Designing a small binder for a Sphingomonas response regulator

How can a small protein hold a surface where exposed aromatic rings sit beside negatively charged carboxylates? Rings favor nonpolar cover, while carboxylates need water or polar partners. This site on a Sphingomonas response regulator presents both to a 66-residue minibinder.

Target sequence: MDDGAGQRGLSESGRILIVEDDYFIAHDLANGFEKAGIRIIGPVPSLSQALAILEQHRIDGAVLDINLDGEKVYEVADALMARGVPVVFVTGYERPSIPSRYDGVPLCLKPIEVSRVIEALGRPE

Starting binder: SVKRRIREILDSMDEEELKRYFAEMKRLFKNGFYEEGRRILRKLGFNDSEIERVHFYFKYRYGPRQ

Predicted complex (target, then binder):
């Protein structure tokens, strides 16, 4: 299997779930991933929609906004981590306090640099 | 919530109309015409809290650096 253009090849990135309820941030993430040749699912703006997707689709990575309009995304994160699926958190402009079980999950502050989010998904440490 | 209302307003717009507004907002913010940008958002029906959030996004994303 060949990565003729990049580190892992565009087709090997699989399907990336984006969970983000900010219209513009979701738009930037989706566009950035698609420009990189990475197939995305969503973006979806809610925990319930994200959980429904996990029941219907194989997910090869996920970008999760910690602050989903008063919801905590941790249920989705736990489900993905139990499946060995790489996760990256996106958060506001300040680092939040998060449960220690996520210490190994990359955290990206807003404003989003989509290339860094993509890099973080490829490097799960 | 402000994020939900912004999404609802933008999702209700015709795709071509949305493209035109995005292009105009990008142009205005690249050139520092922030008050004109706010007026456009107000005409689209955004309230002050929503305008502040959208304005911040465009200023951060497209505004003059430095």
């Amino acid at each position: 299997m060949d990565d003729g253009a990049g580190q892992r090849g565009l087709s090997e990135s699989g399907r990336i779930l984006i969970v983000e309820d900010d219209y513009f941030i979701a738009h930037d993430l989706a566009n950035g991933f698609e420009k990189a040749g990475i197939r995305i699912i969503g973006p979806v703006p809610s925990l319930s929609q994200a959980l429904a997707i996990l029941e219907q689709h194989r997910i090869d990575g996920a970008v999760l906004d910690i602050n989903l309009d008063g919801e905590k995304v941790y249920e989705v994160a736990d489900a993905l981590m139990a499946r060995g699926v790489p996760v990256v958190f996106v958060t506001g402009y300040e680092r939040p306090s998060i449960p220690s079980r996520y210490d190994g999950v990359p955290l990206c502050l807003k404003p989003i640099e989509v290339s860094r989010v993509i890099e973080a998904l490829g490097r799960p440490e | 919530s402000v994020k939900r209302r912004i999404r609802e307003i933008l999702d209700s717009m015709d795709e071509e109309e949305l493209k035109r507004y995005f292009a105009e907002m990008k142009r205005l913010f690249k050139n520092g015409f922030y008050e004109e940008g706010r007026r456009i958002l107000r005409k689209l029906g955004f309230n002050d809290s929503e305008i502040e959030r959208v304005h911040f996004y465009f200023k951060y994303r497209y505004g003059p650096r430095q």

None of these binders has been made or tested, and all structures and binding effects are predictions.

The target offers Tyr23, Phe24, His27 and Asp28 on a helix, and Asp21, Asp22, Pro45, Tyr93 and Pro111 on loops. Every substitution below is in the binder, and each variant is compared with the parent sequence, the best design so far.

What happens with p.Leu18Met and p.Phe22Ser in helix 2, plus p.Tyr57Phe in helix 4? The variant is predicted to diminish binding. It has no reliable placement, so explanations are inferences from the parent. Leu18 only grazes target Tyr23, but serine removes a ring lying against target Tyr23 and Phe24, and phenylalanine lacks the hydroxyl with which Tyr57 can hydrogen-bond to target Asp28.

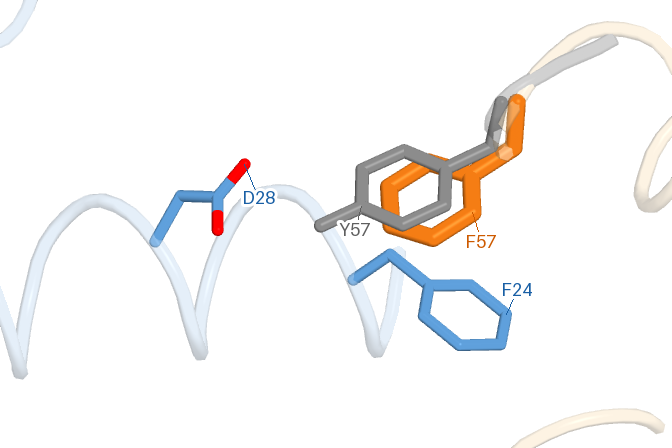
Substitution p.Tyr57Phe is overlaid on the parent pose near Phe24 and Asp28, with the old side chain gray, the new one orange and target residues blue. Each close-up shows one of several predicted models, with close polar atoms joined by dashes; only those that persist from model to model count as bonds in the text.

Is there room for p.Ile6Trp in helix 1 and p.Tyr60Trp in helix 4? The predicted effect is negative. Ile6 brushes target Phe24, and Tyr60 rests on target Pro111. Either bulky indole might crowd its surroundings, though the uncertain pose cannot show this.

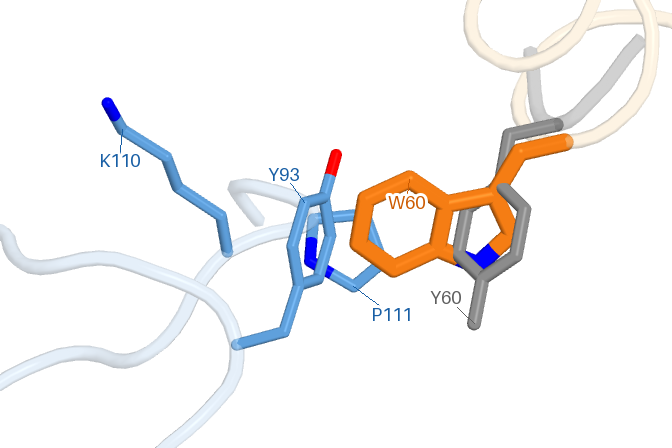
Substitution p.Tyr60Trp is overlaid near target Tyr93, Lys110 and Pro111.

How do p.Leu18Glu in helix 2 and p.Phe58Leu in helix 4 fare? They bring a predicted loss, with no dependable pose. Glutamate adds negative charge near an acidic site, while leucine replaces a ring that packs against target Phe24. Either could be responsible.

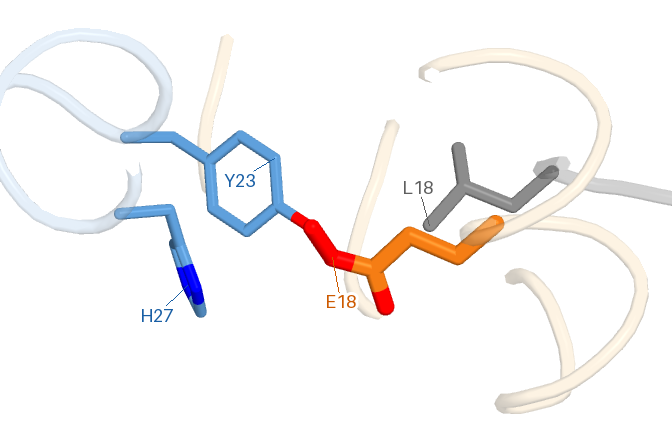
Substitution p.Leu18Glu appears with target Tyr23 and His27.

What about p.Leu10Glu in helix 1 with p.Arg61Tyr in helix 4? The pair is predicted to be harmful, and its placement is unresolved. Leu10 covers target Tyr23 and Phe24, a poor setting for a carboxylate. Neutral tyrosine also cannot reproduce the salt bridge from Arg61 to target Asp28.

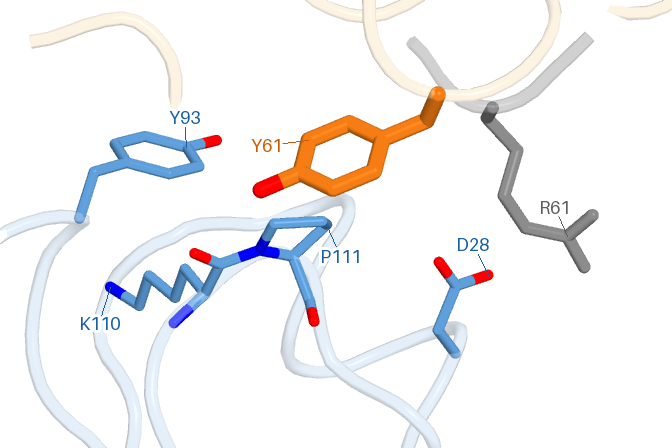
Substitution p.Arg61Tyr is overlaid near target Asp28, Tyr93, Lys110 and Pro111.

Can the interface take p.Leu10Tyr, p.Phe22Asp and p.Tyr57Arg? This variant is inferior by the score and docks inconclusively. All three original residues touch target Phe24. Arginine could in principle pair with target Asp28, but two rings give way to charges and leucine to a bulkier group, probably spoiling the nonpolar fit.

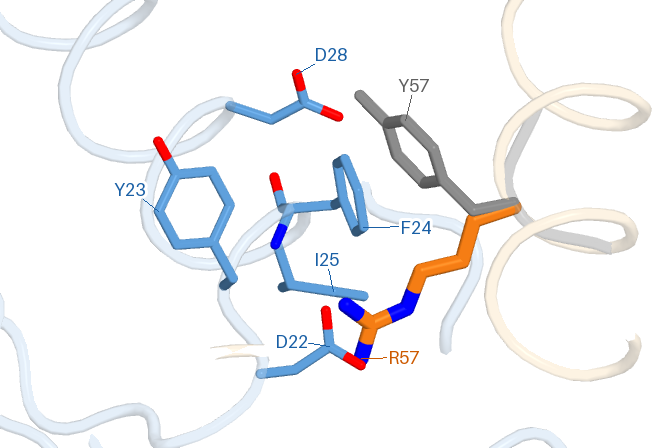
Substitution p.Tyr57Arg is overlaid near target Phe24, Ile25 and Asp28.

What follows from p.Arg7Ala in helix 1, p.Leu18Phe in helix 2 and p.Phe56Leu in helix 4? Binding is predicted to diminish, and no clear pose emerges. Arg7 hydrogen-bonds to the backbone of target Asp21 and lies against target Pro45, both probably beyond alanine's reach. The variant also enlarges residue 18 and removes a ring from target Tyr93, so the cause is ambiguous.

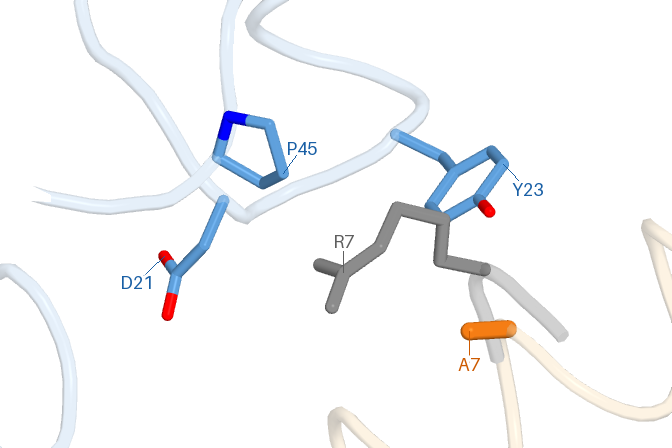
Substitution p.Arg7Ala appears with target Asp21, Tyr23 and Pro45.

How does helix 1 respond to p.Lys3Phe and p.Ile6Val? The result is a predicted loss, without a trustworthy pose. Lys3 lies along target Asp21 and Asp22, forming a salt bridge to Asp21 and a hydrogen bond to the backbone of target Asn67. Phenylalanine's side chain can make neither bond, and valine may retreat from target Phe24.

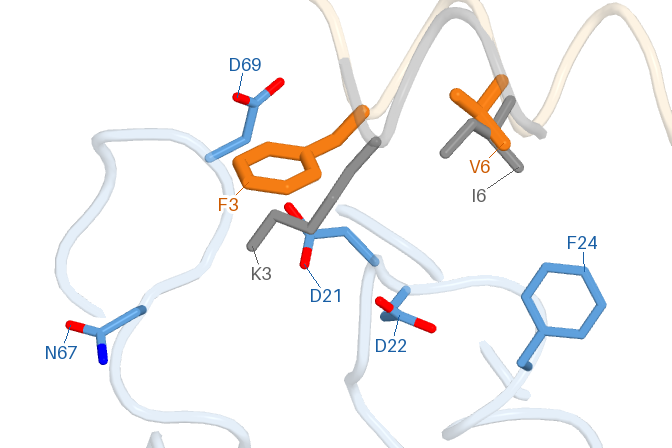
Substitutions p.Lys3Phe and p.Ile6Val are overlaid near target Asp21, Asp22 and Phe24.

What if helix 4 receives p.Val54Ala, p.Phe56Ile and p.Tyr57Trp? Together they are predicted to boost binding, and the variant becomes the parent sequence. Ala54 still touches target Phe24, and Trp57 packs against target Phe24 and Asp28, while binder Ile6 now settles against Phe24 too. The hydrogen bonds from residues 57 and 3 disappear, as does the contact between residue 56 and target Tyr93. Perhaps the smaller alanine makes room for the broad indole, and better packing outweighs these losses.

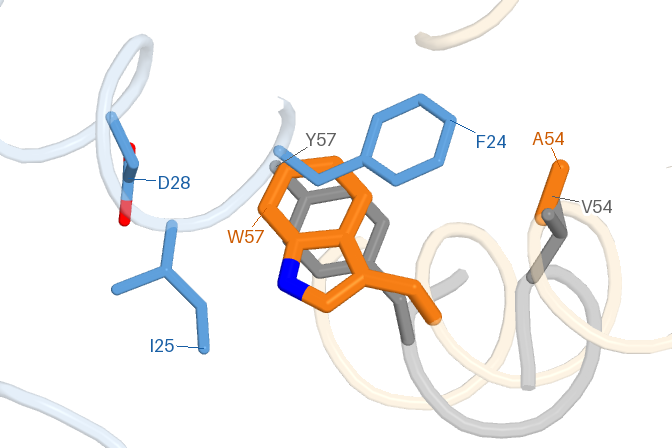
Substitutions p.Tyr57Trp and p.Val54Ala appear with target Phe24, Ile25 and Asp28.

What comes of p.Tyr21Phe in helix 2 and p.Tyr60Gln in helix 4? The predicted effect is positive, and both are carried forward. Tyr21 has no lasting target contact, whereas the less polar Phe21 just reaches target Phe24. Gln60 keeps tyrosine's contact with target Pro111. Such small contact changes do not clearly explain the gain.

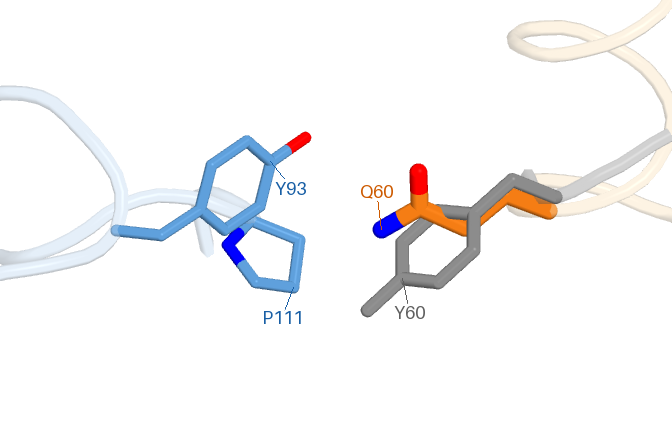
Substitution p.Tyr60Gln appears with target Tyr93 and Pro111.

How about p.Leu10Ala in helix 1 with p.Tyr62Phe in helix 4? The predicted loss is large, and the pose becomes uncertain. Tyr62 only skims target Asp28, so the likelier cause is alanine leaving target Tyr23 and Phe24 less covered, although neither substitution is tried alone.

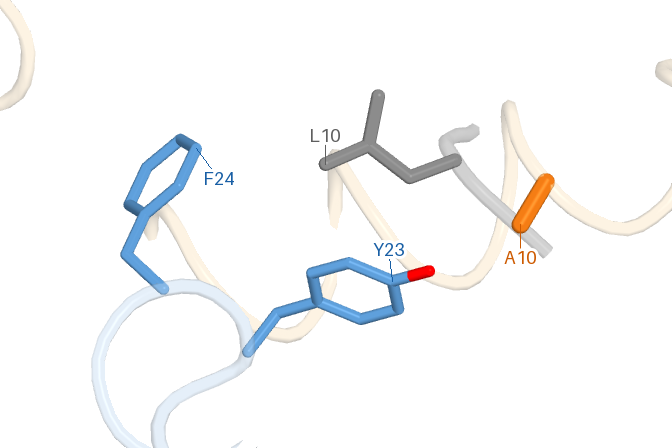
Substitution p.Leu10Ala is overlaid near target Tyr23 and Phe24.

Where do p.Leu10Gln, p.Phe22Leu and the loop substitution p.Phe46Tyr lead? They are predicted to be very harmful, leaving no convincing placement. Binder Phe22 now spans target Tyr23, Phe24 and His27, which leucine may cover less well. Glutamine and tyrosine also introduce polar groups near target Phe24, which Leu10 covers and Phe46 lightly touches.

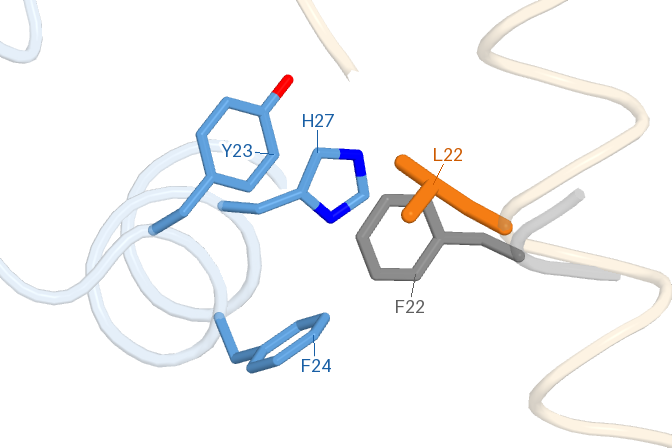
Substitution p.Phe22Leu is overlaid near target Tyr23, Phe24 and His27.

What do p.Asp14Ser in a loop and p.Arg53His in helix 4 do? They give a predicted gain and join the parent sequence. Residue 14 makes no persistent target contact in either form. His53 trades arginine's salt bridge to target Asp22 for a hydrogen bond and adds packing against target Phe24. A polar ring plausibly suits this boundary between acid and aromatic, though removing the charge at 14 may also contribute.

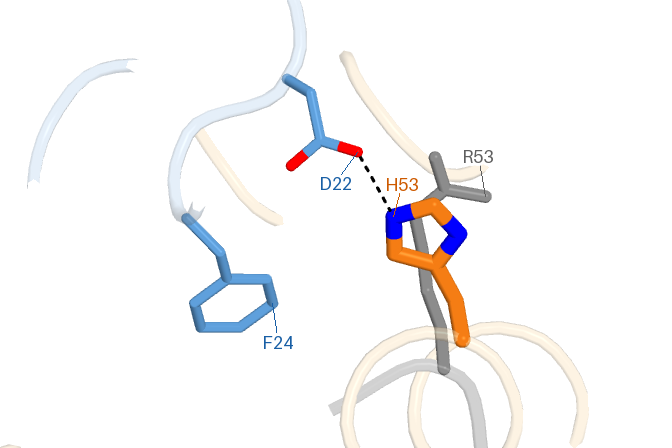
Substitution p.Arg53His appears with target Asp22 and Phe24.

Would p.Phe22Ile in helix 2 and p.His53Glu in helix 4 suit the site? The variant is far inferior by the score and cannot be placed reliably. Isoleucine lacks the flat face that meets the target's rings, and glutamate may repel target Asp22 where histidine bonds to it.

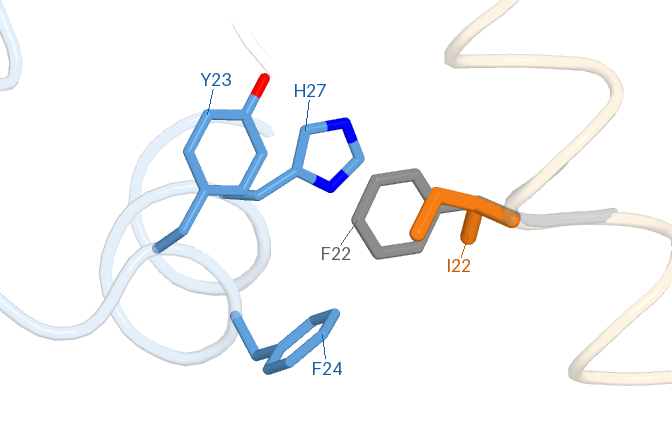
Substitution p.Phe22Ile is overlaid near target Tyr23, Phe24 and His27.

What is the effect of p.Leu10Asp, p.His53Asn and p.Gln60Asn? Binding is predicted to diminish sharply, with no settled pose. Aspartate puts charge in leucine's nonpolar position, and Asn53 has no ring to lay against target Phe24. In the current parent, Gln60 packs against and hydrogen-bonds to target Tyr93, which the shorter asparagine might not reach.

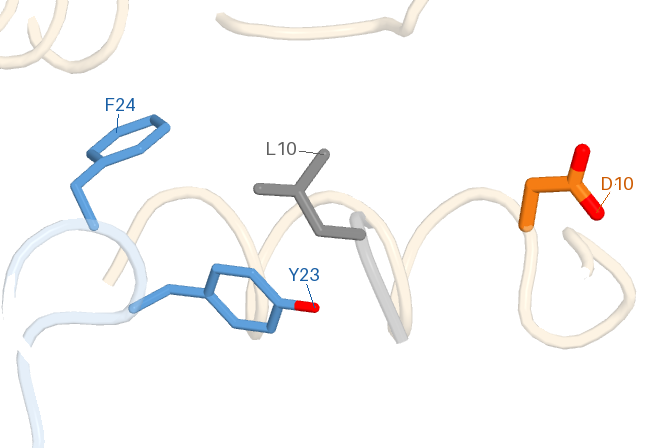
Substitution p.Leu10Asp is overlaid near target Tyr23 and Phe24.

How do p.Phe46Ile in the loop and p.Trp57Val in helix 4 compare with the parent? The predicted effect is strongly negative, and the docking is unclear. Both original rings now press against target Phe24, with Trp57 also meeting target Asp28. Smaller, branched side chains probably leave gaps.

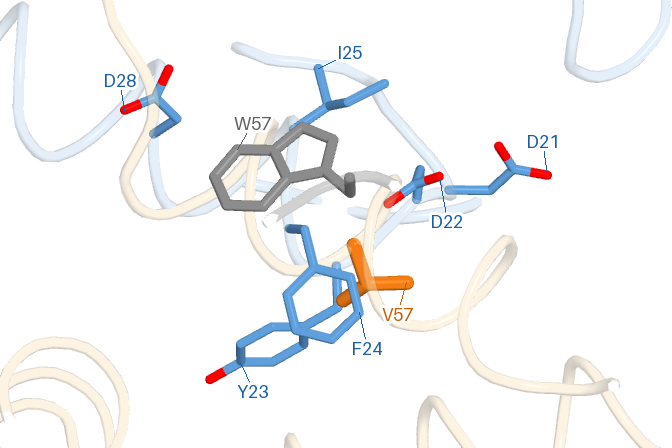
Substitution p.Trp57Val is overlaid near target Phe24, Ile25 and Asp28.

What happens with p.Phe46Leu in the loop and p.Arg61Gln in helix 4? This pair is predicted to be harmful. Leu46 loses steady contact with target Phe24, and Gln61 offers target Asp28 a hydrogen bond in place of arginine's salt bridge and packing. Either change could account for the loss.

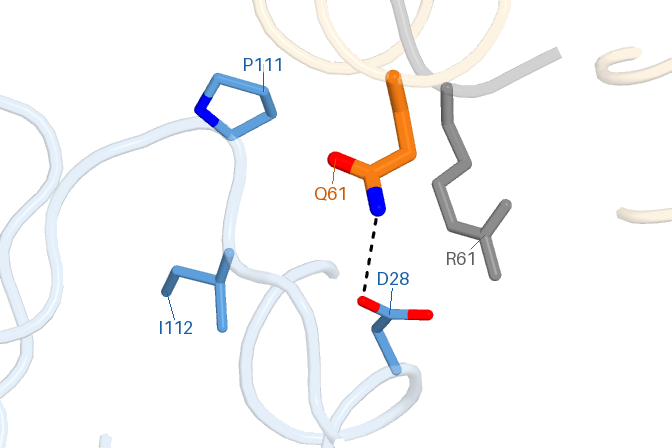
Substitution p.Arg61Gln appears with target Asp28, Pro111 and Ile112.

The best design carries p.Asp14Ser, p.Tyr21Phe, p.Arg53His, p.Val54Ala, p.Phe56Ile, p.Tyr57Trp and p.Tyr60Gln. It is far superior to the start by the score, and its interface is confidently modelled.

Final binder: SVKRRIREILDSMSEEELKRFFAEMKRLFKNGFYEEGRRILRKLGFNDSEIEHAHIWFKQRYGPRQ

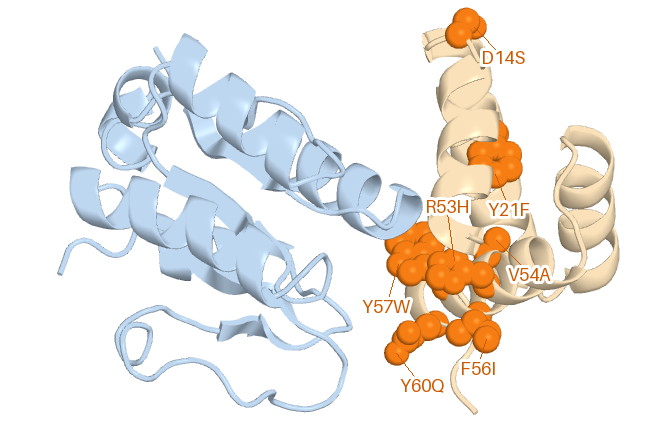
The final complex shows the target in pale blue, the binder in pale orange and the side chains changed from the start as orange spheres.

So what does this target want? The predictions favor a nonpolar enclosure around target Phe24, built from binder Ile6, Leu10 and a small Ala54, with rings at 21, 22, 46, 57 and 58. Leu10 and Phe22 also cover target Tyr23. Around the rim, they favor positive side chains at binder positions 3 and 61 for target Asp21 and Asp28, and Arg7 for the Asp21 backbone. Binder His53 serves both target Asp22 and Phe24, while the amide of Gln60 meets target Tyr93.

The predictions argue against replacing Leu10, shrinking the rings at 22, 46 and 57, placing acids beside the target's rings or carboxylates, and removing the charges at 3, 7 and 61. Because every variant combines substitutions, these preferences for individual positions remain inferences.